Biochemist: The target is Immunity protein 70, from Lachnospiraceae.

Target sequence: MELYLAKTLDGMKKYGPIYDLSMEPAERVESYQFGFEENEWLLDNVIDGINAECDTLLDDGDYDFISADKCKALKDYLKKMDKSMIPSEYHEVIQKLIEFSDKAIEYGTGMAIDL

Starting binder sequence: QLDEEVEEWLDETMDETREFYYTDVRGSDSDDIEILSELYETYDELKRMYLAAKKSGKMSKSEEKIYRYLLKRFFYLVKLLQ

Structure prediction before any mutation:
């Protein structure tokens, strides 16, 4: 279960609108690995909001790419979450989602969510 | 895993959707046009992925996840047109 951030999209495999970032070296793609408990918490508390804001259909075991033009909506959604309502063990994965969405905007690329 | 029955189902669903679009006057709603455009692109990509996998004999783990996700999106778009 990973987050991926594209530093570039040049030469990436693409299937329709979906860039596959999972097989790329660190100089092209930044990755963040998270565990089963973080994945379950995201599915229960966060993924529905991401799907609504980004027009995605993410569920357990899914992979999708979120282009830079959707990353502002993603970042805004995540920042609206009340941090005091997020258990401390999930703060890191939320901060990474925000960081990657912000960097995706900066790079003009996108990020992937692999559940 | 390649599933020829799924591919036949895609083809039949696409044929039915084309026929419905030409025979049912839902009007020239711009939302329907965009949904239909995405549906054709998704269908074409699913066919390309299937053909490539059939030639190579396999899909990678990431290709399988993306193929299943695009299948989900295909049927979602069909449902929006109904």
């Amino acid at each position: 279960m990973e987050l991926y951030l594209a530093k570039t999209l040049d030469g990436m495999k693409k299937y329709g609108p979906i860039y596959d970032l999972s097989m790329e070296p660190a100089e092209r793609v930044e990755s963040y690995q998270f565990g089963f408990e973080e994945n379950e918490w995201l599915l229960d508390n966060v993924i529905d909001g991401i799907n609504a804001e980004c027009d995605t259909l993410l569920d357990d075991g899914d992979y999708d790419f979120i282009s830079a033009d959707k990353c502002k909506a993603l970042k805004d959604y995540l920042k609206k979450m009340d941090k005091s309502m997020i258990p401390s063990e999930y703060h890191e994965v939320i901060q990474k989602l925000i960081e990657f969405s912000d960097k995706a905007i900066e790079y003009g690329t996108g990020m992937a969510i692999d559940l | 895993q390649l599933d020829e029955e799924v591919e036949e189902w895609l083809d039949e669903t696409m044929d039915e959707t084309r026929e419905f679009y030409y025979t049912d006057v839902r009007g020239s709603d711009s939302d329907d046009i965009e949904i239909l455009s995405e549906l054709y692109e998704t269908y074409d990509e699913l066919k390309r992925m299937y053909l490539a996998a059939k030639k190579s004999g396999k899909m990678s783990k990431s290709e399988e996840k993306i193929y299943r996700y695009l299948l989900k999106r295909f049927f979602y778009l069909v449902k929006l047109l109904q």

Structural biologist: Every structure and binding outcome here is a computer prediction rather than a measurement.

Biochemist: What happens in the first trial, with p.Tyr69Phe and p.Lys72Glu in the binder?

Structural biologist: The variant is predicted to bind much worse, so the starting design remains the current lead. Both positions are on helix 3. Tyr69 lies against the target's Ile18, Leu57, Asp62 and Asp64, hydrogen-bonding to Asp64 and the Leu57 backbone. Lys72 also rests on Leu57, bonds to its backbone and forms a salt bridge with Asp62. The variant has no reliable placement, perhaps because phenylalanine lacks the hydroxyl and glutamate would repel Asp62.

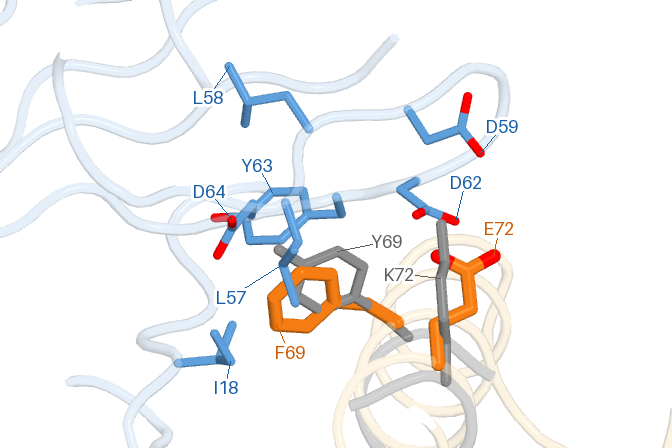
Binder substitutions p.Tyr69Phe and p.Lys72Glu near target Ile18, Leu57, Asp62 and Asp64, with old side chains gray, new ones orange and target residues blue. These views use one predicted model apiece and draw its polar contacts as dashes; only those that persist from model to model count as bonds in the text.

Biochemist: What about p.Glu63Asp with p.Tyr76Trp?

Structural biologist: That pair is expected to hurt greatly. On helix 3, Glu63 touches and hydrogen-bonds to the target's Tyr15, while Tyr76 leans on its Leu57. Aspartate may be too short and tryptophan too bulky, but the new complex is too uncertain to tell.

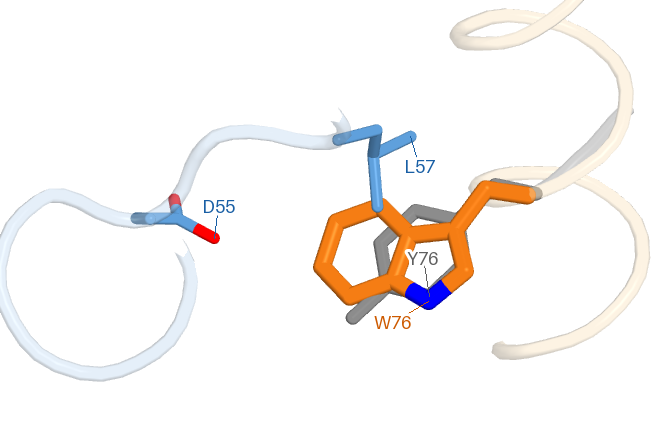
Binder p.Tyr76Trp, overlaid near target Asp55 and Leu57.

Biochemist: And p.Glu45His with p.Arg73Lys?

Structural biologist: This is a far poorer predicted binder. Glu45, on helix 2, sits against the target's Tyr15 and Gly16 and bonds to the Gly16 backbone. Arg73, on helix 3, touches target Leu57 and holds Asp55 by a salt bridge and a backbone hydrogen bond. No dependable arrangement emerges. Lysine keeps the charge but may not reproduce arginine's reach and hydrogen bonding.

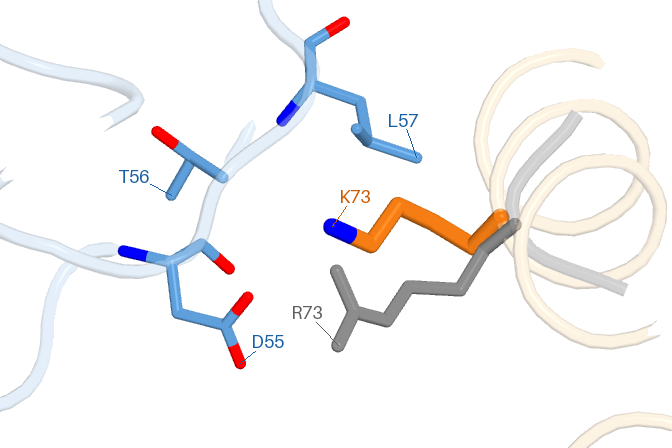
Binder p.Arg73Lys, overlaid near target Asp55, Thr56 and Leu57.

Biochemist: How do p.Lys65Glu and p.Tyr69Glu fare?

Structural biologist: The design is predicted to bind more weakly. Lys65, on helix 3, gives up its salt bridge to the target's Asp114, and the binder docks differently. Glu69 still touches target Leu57 but lies near Asp62, and Glu65 lies near Asp55. Repulsion from this acidic surface plausibly adds to the cost of losing the ring.

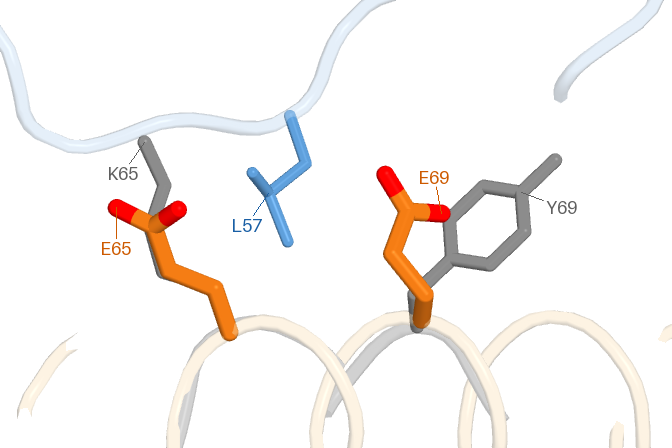
Binder p.Tyr69Glu and p.Lys65Glu, overlaid with target Leu57 drawn.

Biochemist: Next is p.Glu45Ser with p.Glu63Ile.

Structural biologist: Together they are predicted to be strongly deleterious. Both glutamates touch the target's Tyr15 in the current lead, whereas the variant sits differently and neither replacement keeps a stable contact. Isoleucine cannot supply Glu63's side-chain hydrogen bond, which may matter.

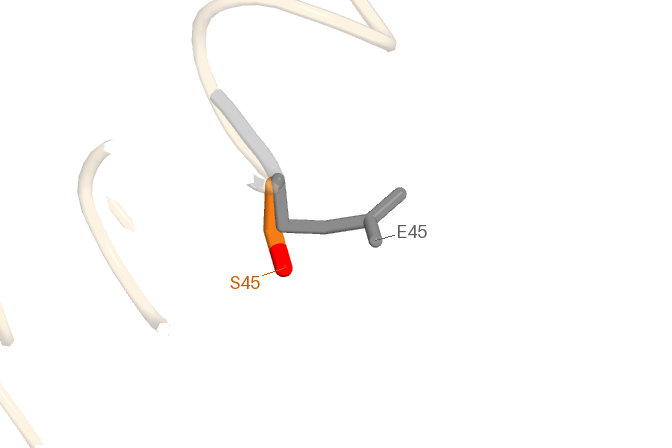
Binder p.Glu45Ser in an overlay, with no target residue near enough to draw.

Biochemist: What do p.Leu70Phe and p.Lys72Ala do?

Structural biologist: They are expected to hurt badly. Leu70, on helix 3, nestles against the target's Tyr15 and Ile18, where a ring might crowd it. Alanine has neither the charge nor the length for Lys72's contacts with target Asp62 and Leu57. That is inference, since the variant cannot be placed with confidence.

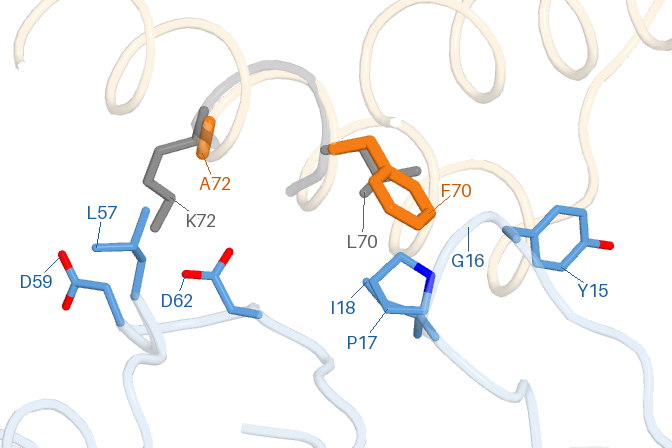
Binder p.Lys72Ala and p.Leu70Phe, overlaid near target Tyr15, Ile18, Leu57 and Asp62.

Biochemist: And p.Glu63Met with p.Lys72Phe?

Structural biologist: This variant is predicted to bind far more weakly. Met63 only grazes the target's Asp20 instead of bonding to Tyr15, and Phe72 finds no lasting partner. As the binder shifts, its Glu45 leaves target Gly16 for a salt bridge with Lys13 and a hydrogen bond to Tyr15. Binder Met49 loses Tyr15, and binder Arg48 comes near the similarly charged Lys13. These hydrophobic side chains seem poor stand-ins for the polar ones.

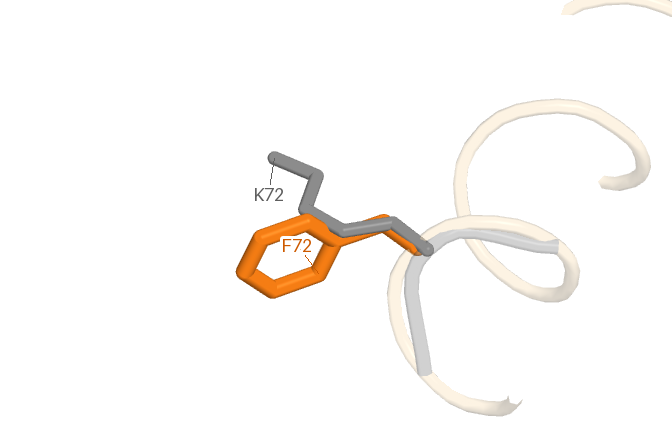
Binder p.Lys72Phe in an overlay, with no target residue within drawing range.

Biochemist: What comes of p.Glu63Ala with p.Tyr69Ser?

Structural biologist: A much poorer predicted binder, with no trustworthy position on the target. Alanine cannot make the bond to target Tyr15. Serine keeps a hydroxyl, but is probably too short to reach Asp64 or cover Ile18 and Leu57.

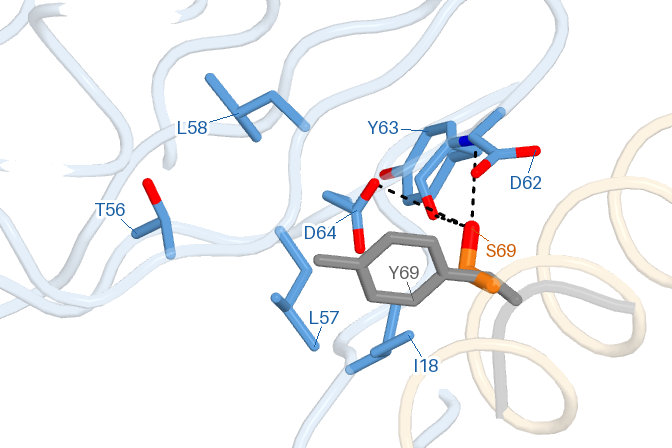
Binder p.Tyr69Ser near target Ile18, Leu57, Asp62 and Asp64.

Biochemist: How about p.Glu45Leu with p.Lys72Asn?

Structural biologist: The design is predicted to bind much worse, and its docking is unresolved. Leucine cannot repeat Glu45's hydrogen bond to target Gly16. Asparagine is polar, but shorter than lysine and unable to form a salt bridge with target Asp62.

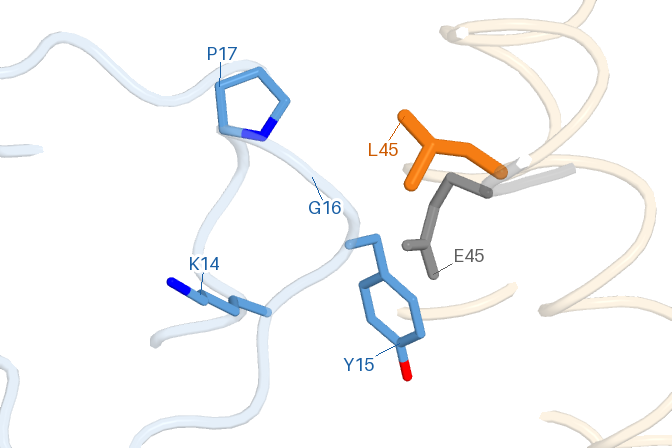
Binder p.Glu45Leu near target Lys14, Tyr15, Gly16 and Pro17.

Biochemist: And p.Glu45Asp with p.Lys72Phe?

Structural biologist: These are predicted to be highly deleterious, again without a credible complex. Aspartate shortens the side chain facing target Tyr15 and Gly16, and phenylalanine removes the charge facing Asp62. The earlier Phe72 variant casts suspicion on that substitution without isolating it.

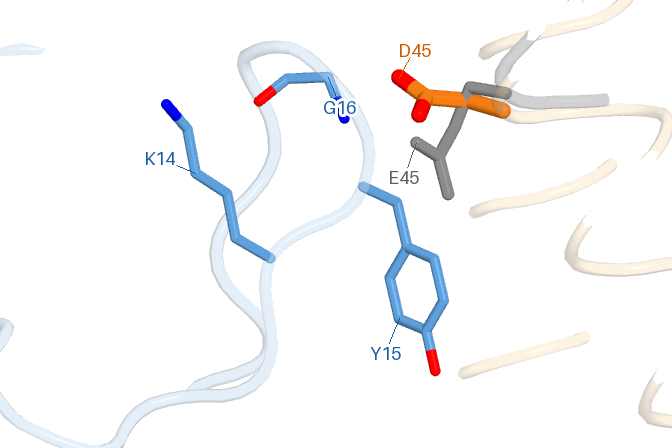
Binder p.Glu45Asp near target Lys14, Tyr15 and Gly16.

Biochemist: What about p.Lys72Arg with p.Arg73His?

Structural biologist: They are expected to hurt severely, and no firm placement is found. Arginine keeps a charge for target Asp62 but changes its shape. Histidine, short and mostly neutral, is unlikely to preserve Arg73's hold on target Asp55. The starting design is still the current lead.

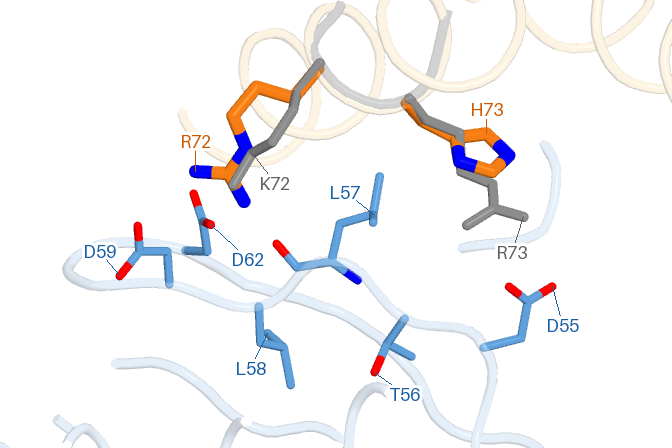
Binder p.Lys72Arg and p.Arg73His, overlaid near target Asp55, Leu57 and Asp62.

Biochemist: What do p.Glu45Ala and p.Ser62Met do?

Structural biologist: This design is predicted to bind better and becomes the current lead. Ala45 keeps contact with the target's Tyr15 but gives up Gly16. Binder Glu41, also on helix 2, now rests on target Gly16 and Pro17 and forms a salt bridge with Lys14. On helix 3, Ser62's hydrogen bond to target Asp20 gives way to Met62 lying against Tyr63. Methionine's flexible nonpolar chain suits an aromatic neighbor, and alanine may make room for Glu41, but neither can be credited alone.

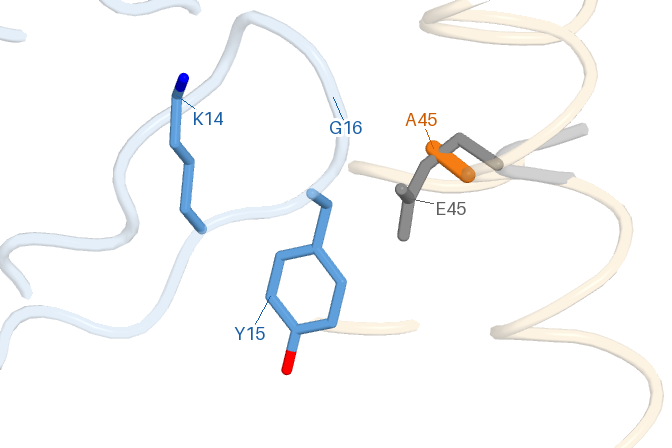
Binder p.Glu45Ala near target Lys14, Tyr15 and Gly16.

Biochemist: On that background, what about p.Met62Tyr with p.Glu63Val?

Structural biologist: The variant is predicted to bind far worse, so the current lead stands. The binder adopts another orientation, in which neither new residue stays in touch with the target. Losing both the packing on target Tyr63 and the bond to Tyr15 may release this end of helix 3.

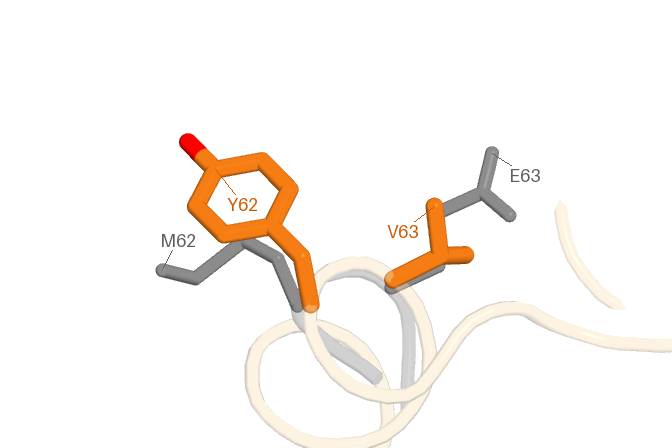
Binder p.Met62Tyr and p.Glu63Val in an overlay, with no target residue close enough to draw.

Biochemist: And p.Asp11Gln with p.Arg68Lys?

Structural biologist: The pair is predicted to be beneficial and is carried forward into the current lead. Position 11, on helix 1, has no persistent target contact before or after. On helix 3, Lys68 drops Arg68's hydrogen bond to the target's Gly61 backbone. Binder Leu70 also loses target Tyr15, and binder Tyr76 loses a hydrogen bond to Asp55. The contacts do not explain the gain.

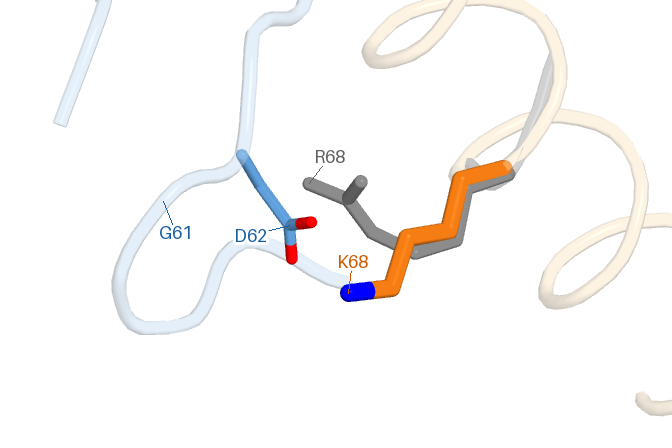
Binder p.Arg68Lys near target Gly61 and Asp62.

Biochemist: How do p.Thr17Val and p.Tyr69Gln fare?

Structural biologist: They give a poorer predicted binder and are not kept. Position 17, on helix 1, makes no regular target contact either way. Gln69 still touches target Ile18 and Asp64 and bonds to the Leu57 backbone, but loses the Asp64 hydrogen bond and the packing on Leu57 and Asp62. Binder Arg73 lets go of target Asp55, and binder Glu38 is no longer near that like charge. Binder Leu70 and Arg73 now touch target Pro17, and binder Lys65 touches Tyr63. Glutamine appears to do only part of tyrosine's job.

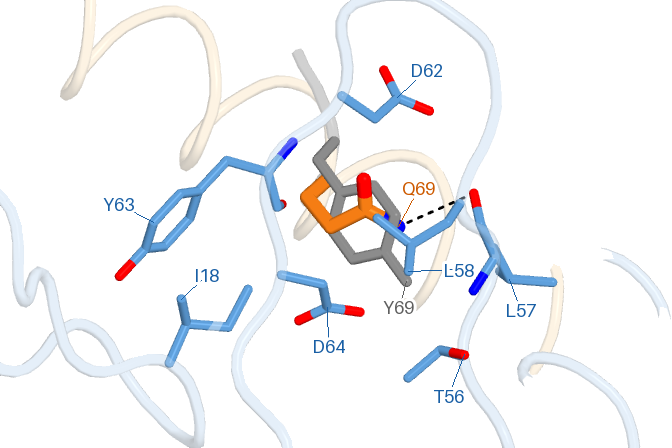
Binder p.Tyr69Gln near target Ile18, Leu57, Asp62 and Asp64.

Biochemist: What happens with p.Glu63Tyr and p.Lys72Leu?

Structural biologist: The design is predicted to bind much more weakly, and the current lead is retained. No convincing complex forms. Tyrosine may not fit where Glu63 bonds to target Tyr15. Leucine could touch target Leu57, but offers neither Lys72's hydrogen bond nor its salt bridge to Asp62.

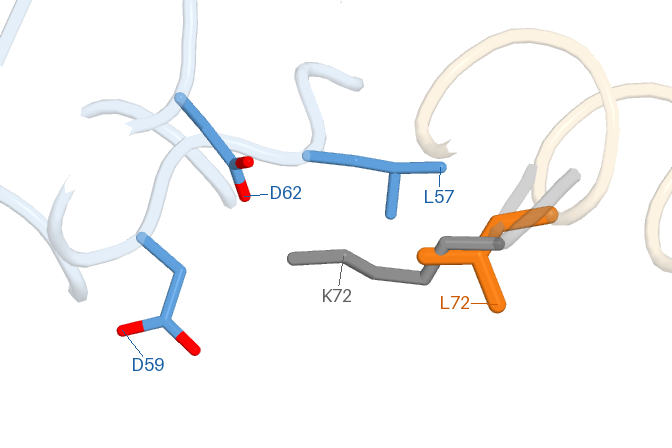
Binder p.Lys72Leu near target Leu57, Asp59 and Asp62.

Biochemist: Which design is best overall?

Structural biologist: The one carrying p.Asp11Gln, p.Glu45Ala, p.Ser62Met and p.Arg68Lys. It is predicted to bind more tightly than the start, with a confidently modelled interface.

Final binder sequence: QLDEEVEEWLQETMDETREFYYTDVRGSDSDDIEILSELYETYDALKRMYLAAKKSGKMSKMEEKIYKYLLKRFFYLVKLLQ

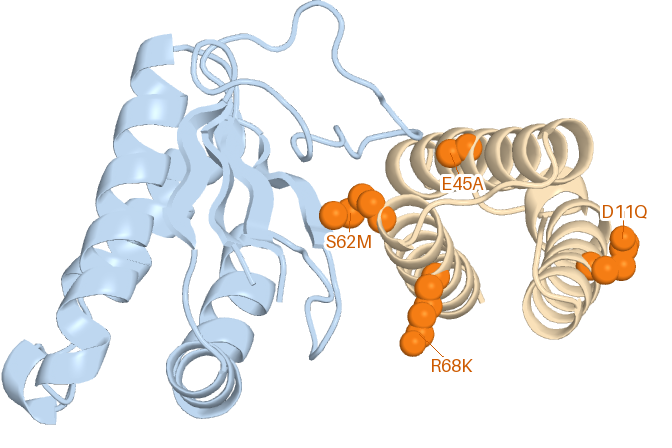
The final complex, with the target pale blue, the binder pale orange and the substituted side chains as orange spheres.

Biochemist: So what does this target want from a binder?

Structural biologist: The predictions favor an interface carried by helix 3. Tyr69 supplies a ring for the target's Ile18 and Leu57 and a hydroxyl for hydrogen bonding. Positively charged Lys65, Lys72 and Arg73 meet target Asp114, Asp62 and Asp55, respectively, and Glu63 bonds to target Tyr15. Nonpolar packing comes from binder Met62 on target Tyr63, Ile66 and Leu70 on Ile18, and Tyr76 on Leu57. On helix 2, Met49 covers target Tyr15 and Glu41 lies on Gly16 and Pro17, while position 45 can be as small as alanine.

They disfavor acidic side chains facing the target's aspartates, and every variant replacing Glu63, Tyr69, Lys72 or Arg73 is a poorer predicted binder, even with similar chemistry. Since all substitutions come in pairs, these preferences remain inferences.